The target is a DNA methylase from Enterobacteriaceae.

Target sequence: MSIEHILIGKHHGGSDDWRTPYRLFRNLHREFGFSMDGAATKHDALLPRFTDDIHNQSWVGEKVFCNPPYSDIPSFLLKASESDLAVFLIPYRPHTTYWLKHIFTNPLCHEIRILHRAVKYLPPAGHNGLTTRSPFAAAVVVFKKESRRHEITQMVCCADTLLPLTIINRGGLRGRPTIYPPETLDSFIKLYRQGKPIKCIADALRMPLSTSYRIAQRLG

Starting binder sequence: SDLAKELEKKVKKLIKLAEKVADSKAFKNPVKKLEKALKNMNDSDESKFSVMGEAHDAAEIALKNPSKKASKKDKKELEKVNEEIKKMMYKLIQ

A model of the two together, with the target as the first chain:
């Protein structure tokens, strides 16, 4: 049991059952088109098709989203090779054996998106608790069926929008992705949550309207 | 919006059913959170997701902590409304 697992258990009733924020999932789902939730029960599934037992459910032919129980991440990472696409939401722990074995040295791993600021997880289904930001850094890790032809793409992304803040390693990226300054995104999110019209936010922050609508779509 | 109105209607039904099903101590805080989310709901998807999440949580808490007087019929009705809200959530996620 990791120290991080113990600390979360003390404060929030254990990290194994904390749920992905709906907005974070929706942004990933719109990008990747998942067919299955790889780690869910009927009480917390994000998709109509899900499994609560990876040992009795094939991932062959699936595009899987997986927020696995953090006490057993390696078992779920081993399943990634069966799928057409697997996208994991897991702690960013590059110093661990399971990151080295299943991610960094795995040719099916194409992308690592380090989330800037802690993810605000939802409490377990049926738990009378409050949402709060986790005490650990999180990453979105993308596995594909085909081996990568480049280095792993690595970037830092906004935890609330998944928009890229900076590129650490371009890997196989096509073109130049739009980079969003963290201070600008923070200001945008604050004003958006106050209910300000998008055009007013764009004017106040001196941003292009098209950029402003793109950010709002990710927040909305 | 039409989704917001439909969600409000289903959430109000959910609250009434959950009050019949839940032990009153277990349901007090979940209903308070749900009513606050409903009050703050607007046309934004974020506000609708908040309502859907709080409604789902309230229903799950009620079903896990039933009153001794809770009937099978009321529990089944609450499960049905909870499932309807989950289907709305899936639709909004798309």
């Amino acid at each position: 049991m990791s120290i991080e697992h113990i600390l979360i258990g003390k404060h929030h009733g254990g990290s194994d059952d904390w749920r992905t924020p709906y907005r974070l999932f929706r942004n990933l789902h719109r990008e990747f088109g998942f067919s299955m939730d790889g780690a869910a029960t009927k009480h917390d599934a994000l998709l109509p098709r899900f499994t609560d037992d990876i040992h009795n459910q094939s991932w062959v032919g699936e595009k899987v989203f997986c927020n696995p129980p953090y006490s057993d991440i390696p078992s779920f990472l081993l399943k990634a090779s069966e799928s057409d696409l697997a996208v994991f939401l897991i702690p960013y722990r590059p110093h661990t054996t399971y990151w080295l074995k299943h991610i960094f040295t795995n040719p099916l791993c194409h992308e690592i998106r380090i989330l800037h600021r802690a993810v605000k997880y939802l409490p377990p289904a049926g738990h009378n608790g409050l949402t709060t930001r986790s005490p650990f850094a999180a990453a979105v890790v993308v596995f594909k069926k085909e081996s990568r032809r480049h280095e792993i793409t690595q970037m830092v992304c906004c935890a609330d929008t998944l928009l890229p803040l900076t590129i650490i390693n371009r890997g196989g990226l096509r073109g130049r992705p739009t980079i969003y300054p963290p201070e600008t995104l923070d200001s945008f999110i604050k004003l958006y949550r106050q209910g300000k019209p998008i055009k007013c936010i764009a004017d106040a922050l001196r941003m292009p309207l098209s950029t402003s609508y793109r950010i709002a779509q990710r927040l909305g | 919006s039409d989704l917001a109105k439909e969600l409000e209607k289903k959430v109000k039904k959910l609250i009434k059913l959950a009050e019949k099903v839940a032990d009153s101590k277990a349901f007090k805080n979940p209903v308070k959170k749900l009513e606050k989310a409903l009050k703050n709901m607007n046309d934004s998807d974020e506000s609708k997701f908040s309502v859907m999440g709080e409604a789902h949580d309230a229903a799950e808490i009620a079903l896990k902590n039933p009153s001794k007087k809770a009937s099978k019929k009321d529990k089944k009705e609450l499960e049905k409304v909870n499932e309807e809200i989950k289907k709305m959530m899936y639709k909004l996620i798309q």

Every structure and binding outcome here is a prediction, and nothing has been measured.

The first candidate carries p.Tyr90Asn in binder helix 4. The starting design, which serves as the initial template, has no reliable placement on the target, so the tyrosine has no assignable partners. By the model, the candidate is less likely to bind. Its placement is also uncertain, and contacts cannot explain the cost of trading a large ring for a small amide.

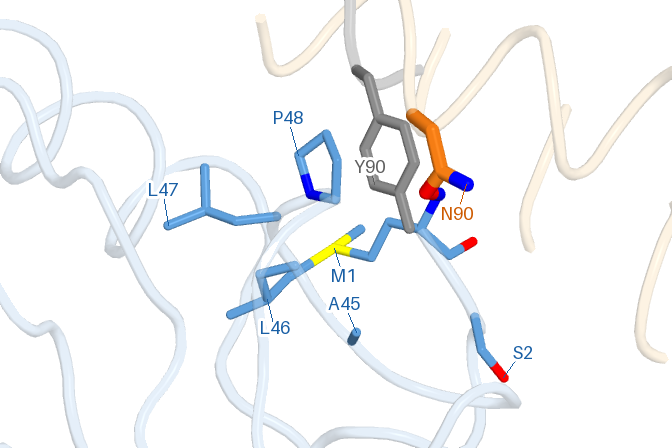
The p.Tyr90Asn swap, with the old side chain in gray, the new one in orange, and target residues including Leu46, Leu47 and Pro48 in blue. Throughout, dashed lines are the polar contacts of just the one model drawn; the description keeps to bonds found in a majority of the models.

With p.Phe49Ser + p.Ile61Gln, two hydrophobic residues of binder helix 3, their partners unknown, become polar. The model rates binding less likely. No dependable complex emerges, and neither swap can be blamed alone.

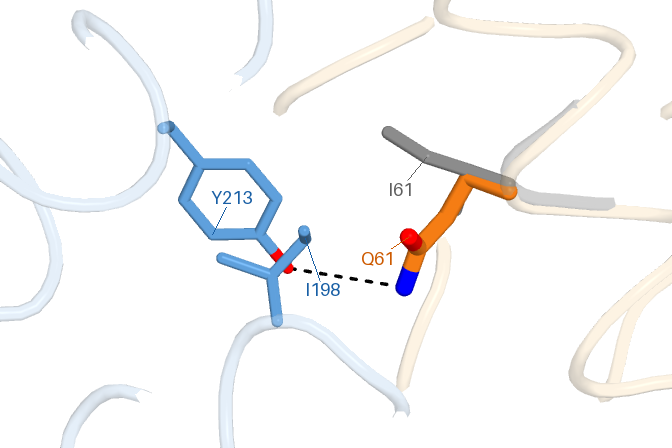
The p.Ile61Gln swap near target Ile198 and Tyr213, with the old binder laid onto the new pose.

Also in helix 3, p.His56Trp enlarges the ring of a binder residue with no defined contacts. This candidate is less likely to bind, by the model, and the template stands. Its docking remains too uncertain to show why.

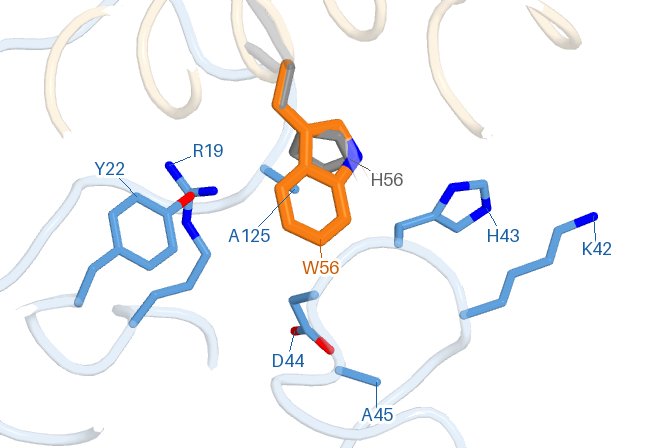
The p.His56Trp swap beside target Arg19, Tyr22, His43 and Ala45.

The swap p.His56Arg replaces the same histidine with a long, positively charged side chain. The model finds this candidate far more likely to bind, and it becomes the template. The binder now settles into a defined position, with its Arg56 hydrogen bonding to the backbone of target His43 and Ala45. A flexible chain may fit against this loop better than a rigid ring does, so the hydrogen bonds need not be the cause.

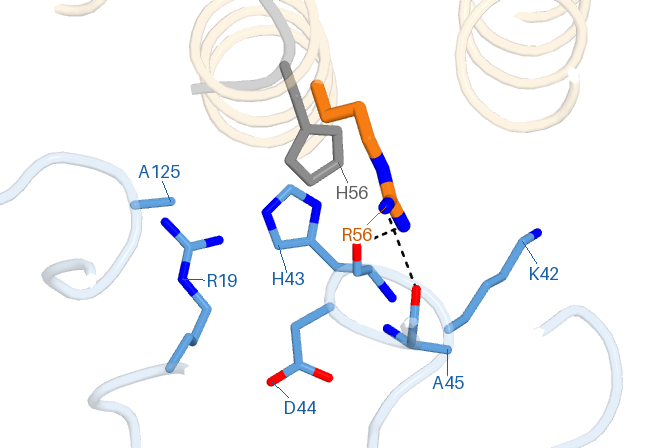
The p.His56Arg swap beside the target loop from Lys42 to Ala45.

Next, p.Phe49Pro removes a binder ring that rests against target Tyr22 and Arg26. Binding becomes far less likely by the model, and the template is kept. The candidate has no credible placement, plausibly because proline both gives up the aromatic packing and disturbs helix 3.

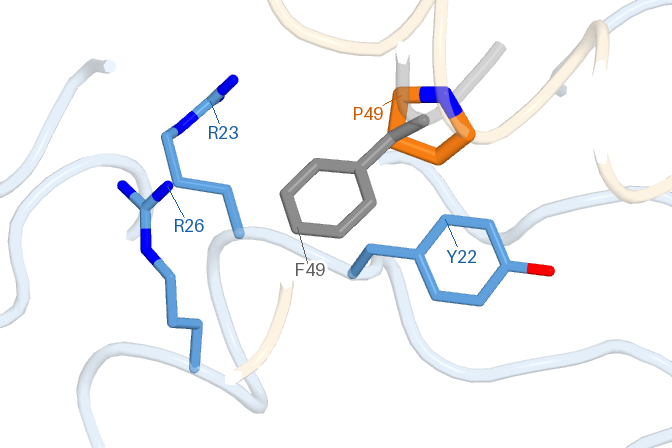
The p.Phe49Pro swap facing target Tyr22, Arg23 and Arg26.

The pair p.Glu46Leu + p.Phe49Ser removes that ring along with the salt bridge from binder Glu46 to target Arg23. The model judges the candidate much less likely to bind. It no longer docks reliably, which could reflect the lost charge pair, the lost packing or both.

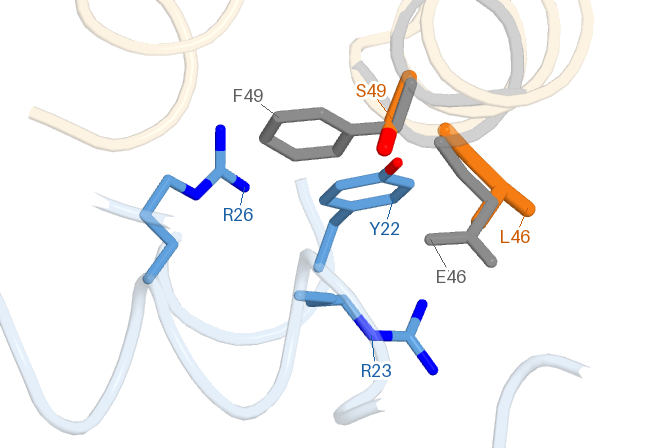
The p.Glu46Leu + p.Phe49Ser candidate laid onto the earlier pose, near target Tyr22, Arg23 and Arg26.

In p.Tyr90Met + p.Gln94Asp, the outgoing tyrosine lies against target Leu46, Leu47 and Pro48, while the glutamine hydrogen bonds to target His29 and, through its backbone, to Arg30. This candidate is far less likely to bind, according to the model. Its contacts cannot be assigned. Methionine may cover the nonpolar patch less well than a broad ring, although the new acid could also contribute.

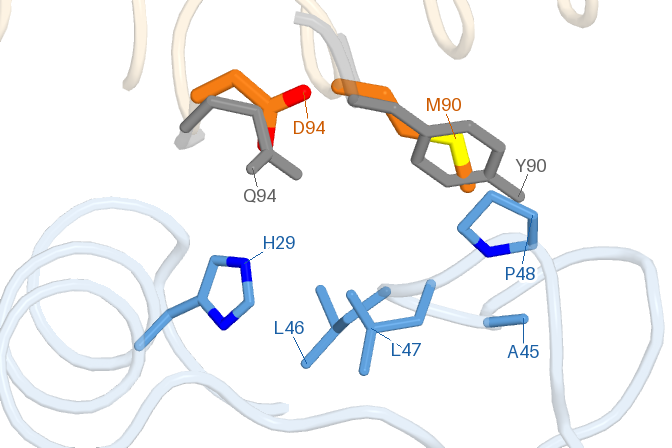
The p.Tyr90Met + p.Gln94Asp swaps with target His29, Leu46, Leu47 and Pro48.

The candidate p.Arg56Ser + p.Ile93Gln alters the arginine that reaches the backbone of target His43 and Ala45, and a helix 4 isoleucine that sits against target Phe25 and His29. By the model, binding is much less likely, and the defined placement is lost. Serine may be too short for the loop, or glutamine too polar for its neighbors, but the effects cannot be separated.

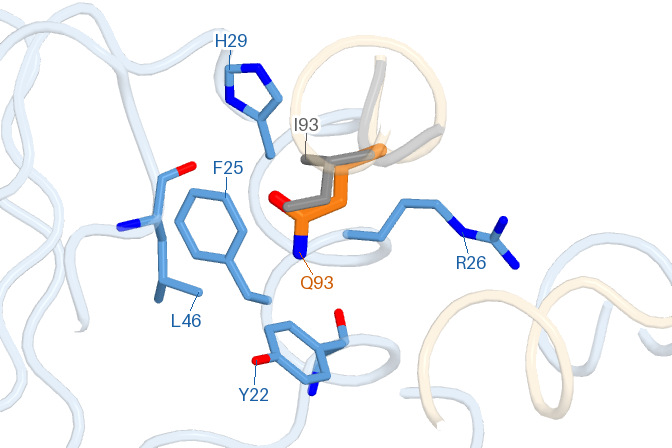
The p.Ile93Gln swap near target Phe25, His29 and Leu46, with the candidate laid onto the earlier pose.

With p.Phe49Glu, an acid replaces the binder ring lying on target Tyr22 and Arg26. The model considers the result far less likely to bind and cannot place it with confidence. Glutamate could in principle pair with the nearby target arginines, so the result suggests that this position needs packing surface more than complementary charge.

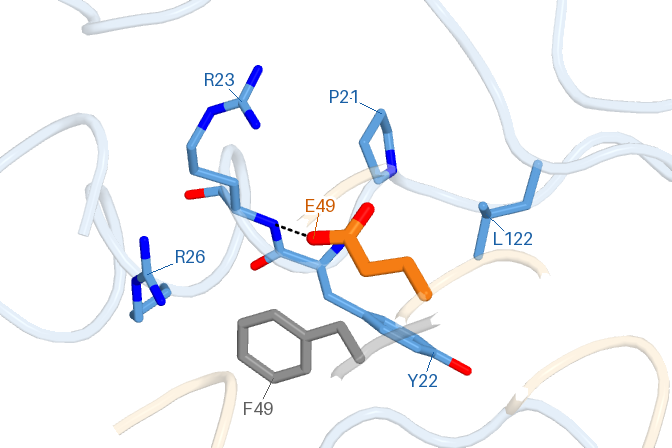
The p.Phe49Glu swap among target Tyr22, Arg23 and Arg26.

The pair p.Asp45Lys + p.Ile93Leu reverses one charge and reshapes one hydrophobic side chain. Binder Asp45, in helix 3, forms a salt bridge with target Arg26 and touches Gly220, while binder Ile93 meets target Phe25 and His29. The candidate is more likely to bind, by the model, and both swaps enter the template.

In a shifted pose, binder Lys45 touches target Gly195, and binder Leu93 keeps the isoleucine's partners while adding a hydrogen bond from its backbone to target His29. Binder Ala26 and Pro30 gain contacts with target Asn128, though hydrogen bonds to the backbone of target His43 and His127 are lost. Leucine's shape may suit the site better, but neither swap is tested alone.

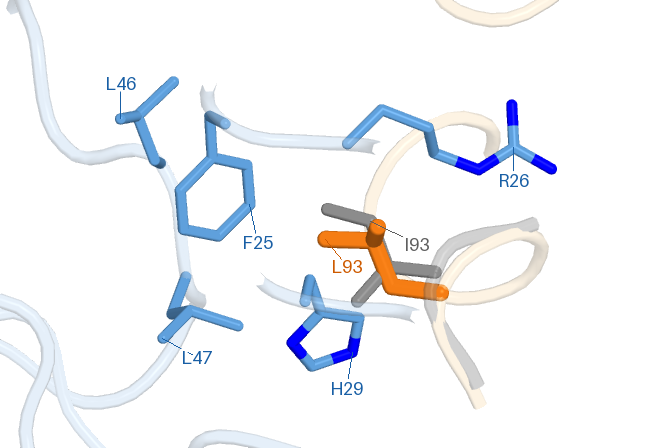
The p.Ile93Leu swap near target Phe25, His29 and Leu46, with the old binder laid onto the new pose.

In p.Lys45Asp + p.Gly53Arg, the outgoing lysine touches target Gly195, and the helix 3 glycine hydrogen bonds through its backbone to target Tyr22. The model makes this candidate less likely to bind, so neither swap is kept. The binder shifts, and its Asp45 regains the salt bridge to target Arg26. Binder Arg53 presses against target Arg19 and Leu122 and bonds to the backbone of Thr20. Added bulk and repulsion between Arg53 and target Arg19 may outweigh those gains.

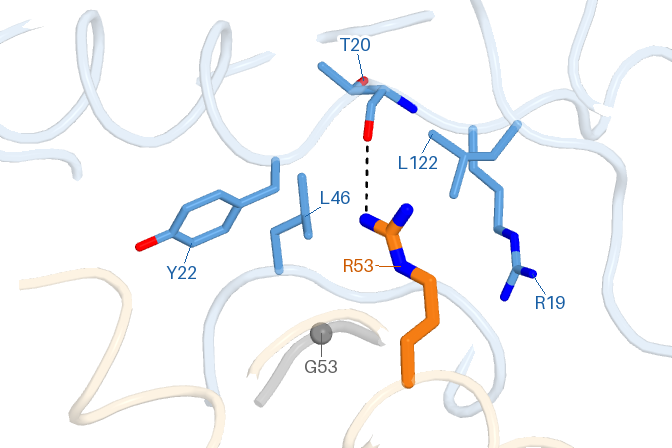
The p.Gly53Arg swap beside target Arg19, Thr20, Tyr22 and Leu122.

The swaps p.Pro30Gln + p.Lys45Asp replace a helix 2 proline that leans on target Asn128 and the lysine beside target Gly195. Binding is more likely by the model, and this candidate becomes the template. As the pose shifts, binder Gln30 only grazes target Gly126, while binder Asp45 pairs with target Arg26 and touches Gly220. Binder Lys33 and Arg56 recover their bonds to the backbone of target His127 and His43, respectively.

Removing proline may relax the helix, and the restored salt bridge may also help. Because p.Lys45Asp appears in the previous candidate too, binder Arg53 is the likelier source of that decline.

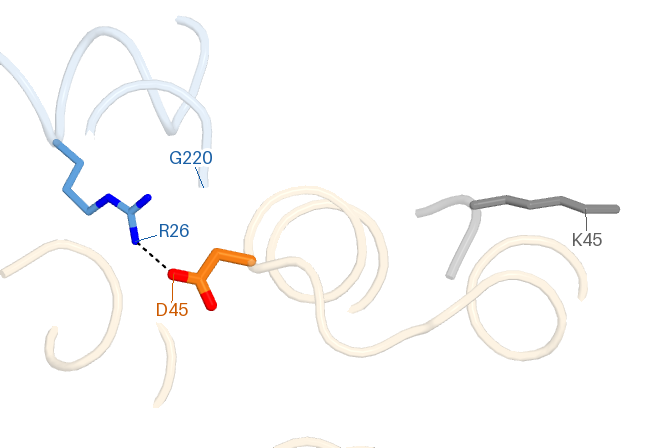
The p.Lys45Asp swap near target Arg26 and Gly220, with the old binder laid onto the new pose.

The swap p.Arg56Met removes the binder's hydrogen bonds from this position to the backbone of target His43 and Ala45. By the model, the candidate is about as likely to bind as the template, which keeps arginine. Methionine merely brushes target Tyr22 and His43, and binder Glu60 loses its bond to that histidine. These bonds thus appear dispensable, and the long, flexible shape shared by arginine and methionine may matter more.

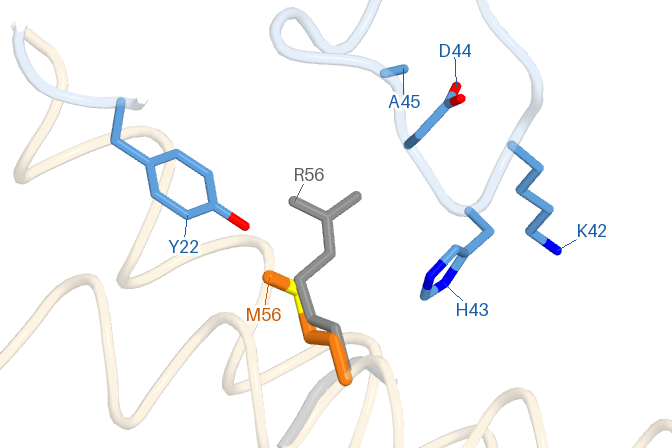
The p.Arg56Met swap with target Tyr22, His43 and Ala45.

In binder helix 2, p.Asn29Tyr replaces a residue that scarcely reaches target Asn128. The modelled likelihood of binding is essentially unchanged, and the template stays. Tyrosine lies against target Asn128 and hydrogen bonds to it, but some contacts with target Arg23 and His43 disappear, perhaps cancelling the gain.

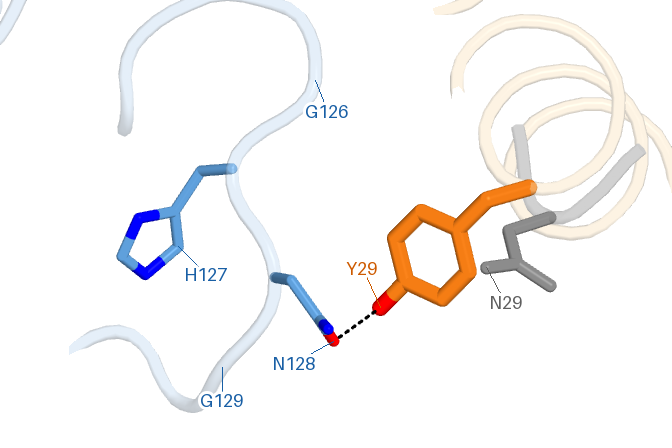
The p.Asn29Tyr swap beside the target loop from Gly126 to Gly129.

With p.Tyr90Val, a small branched side chain replaces the binder ring covering target Leu46, Leu47 and Pro48. The model rates this candidate far less likely to bind and finds no trustworthy placement. Hydrophobicity alone seems insufficient, since valine lacks the reach and flat face of tyrosine.

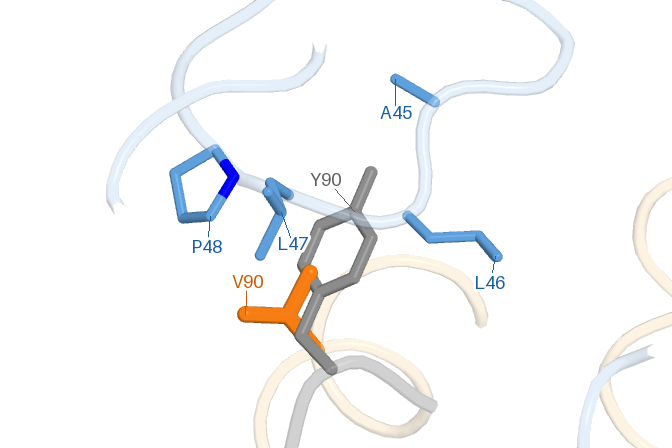
The p.Tyr90Val swap facing target Leu46, Leu47 and Pro48.

The pair p.Phe49Val + p.Leu93Ser shrinks the phenylalanine on target Tyr22 and Arg26 and the leucine now nestled among target Tyr22, Phe25 and Leu46. The candidate is much less likely to bind, by the model, and is set aside. Its docking is uncertain, probably because nonpolar packing is lost, though each swap's share is unknown.

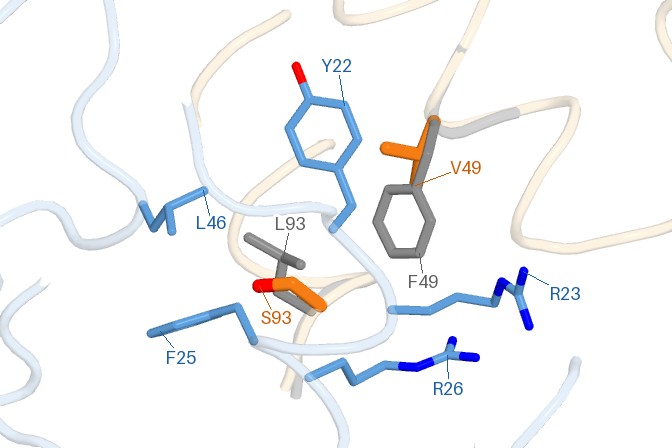
The p.Phe49Val + p.Leu93Ser candidate laid onto the earlier pose, near target Tyr22, Phe25, Arg26 and Leu46.

The best design carries p.Pro30Gln + p.His56Arg + p.Ile93Leu and is, by the model, far more likely to bind than the start.

Final binder sequence: SDLAKELEKKVKKLIKLAEKVADSKAFKNQVKKLEKALKNMNDSDESKFSVMGEARDAAEIALKNPSKKASKKDKKELEKVNEEIKKMMYKLLQ

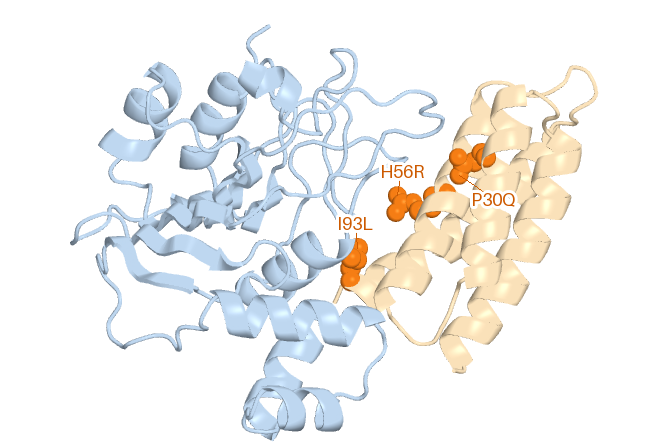
The whole final complex, with the target in pale blue, the binder in pale orange and the side chains that differ from the start as orange spheres.

The predictions favor a binder with three nonpolar anchors on helices 3 and 4: an aromatic ring at position 49 against target Tyr22 and Arg26, another at 90 over target Leu46, Leu47 and Pro48, and a leucine-like side chain at 93 beside target Phe25. At binder position 56, they favor a long, flexible residue, arginine or methionine, over histidine or tryptophan. Around these, binder Asp45, Glu46 and Asp57 pair with target Arg26, Arg23 and Arg19, respectively, although no candidate isolates the value of these salt bridges.

The predictions argue against small or polar replacements at the three anchors and, more tentatively, against proline at binder position 30 or a bulky positive residue at 53. Extra contact with the target loop around Asn128 brings no clear predicted benefit by itself.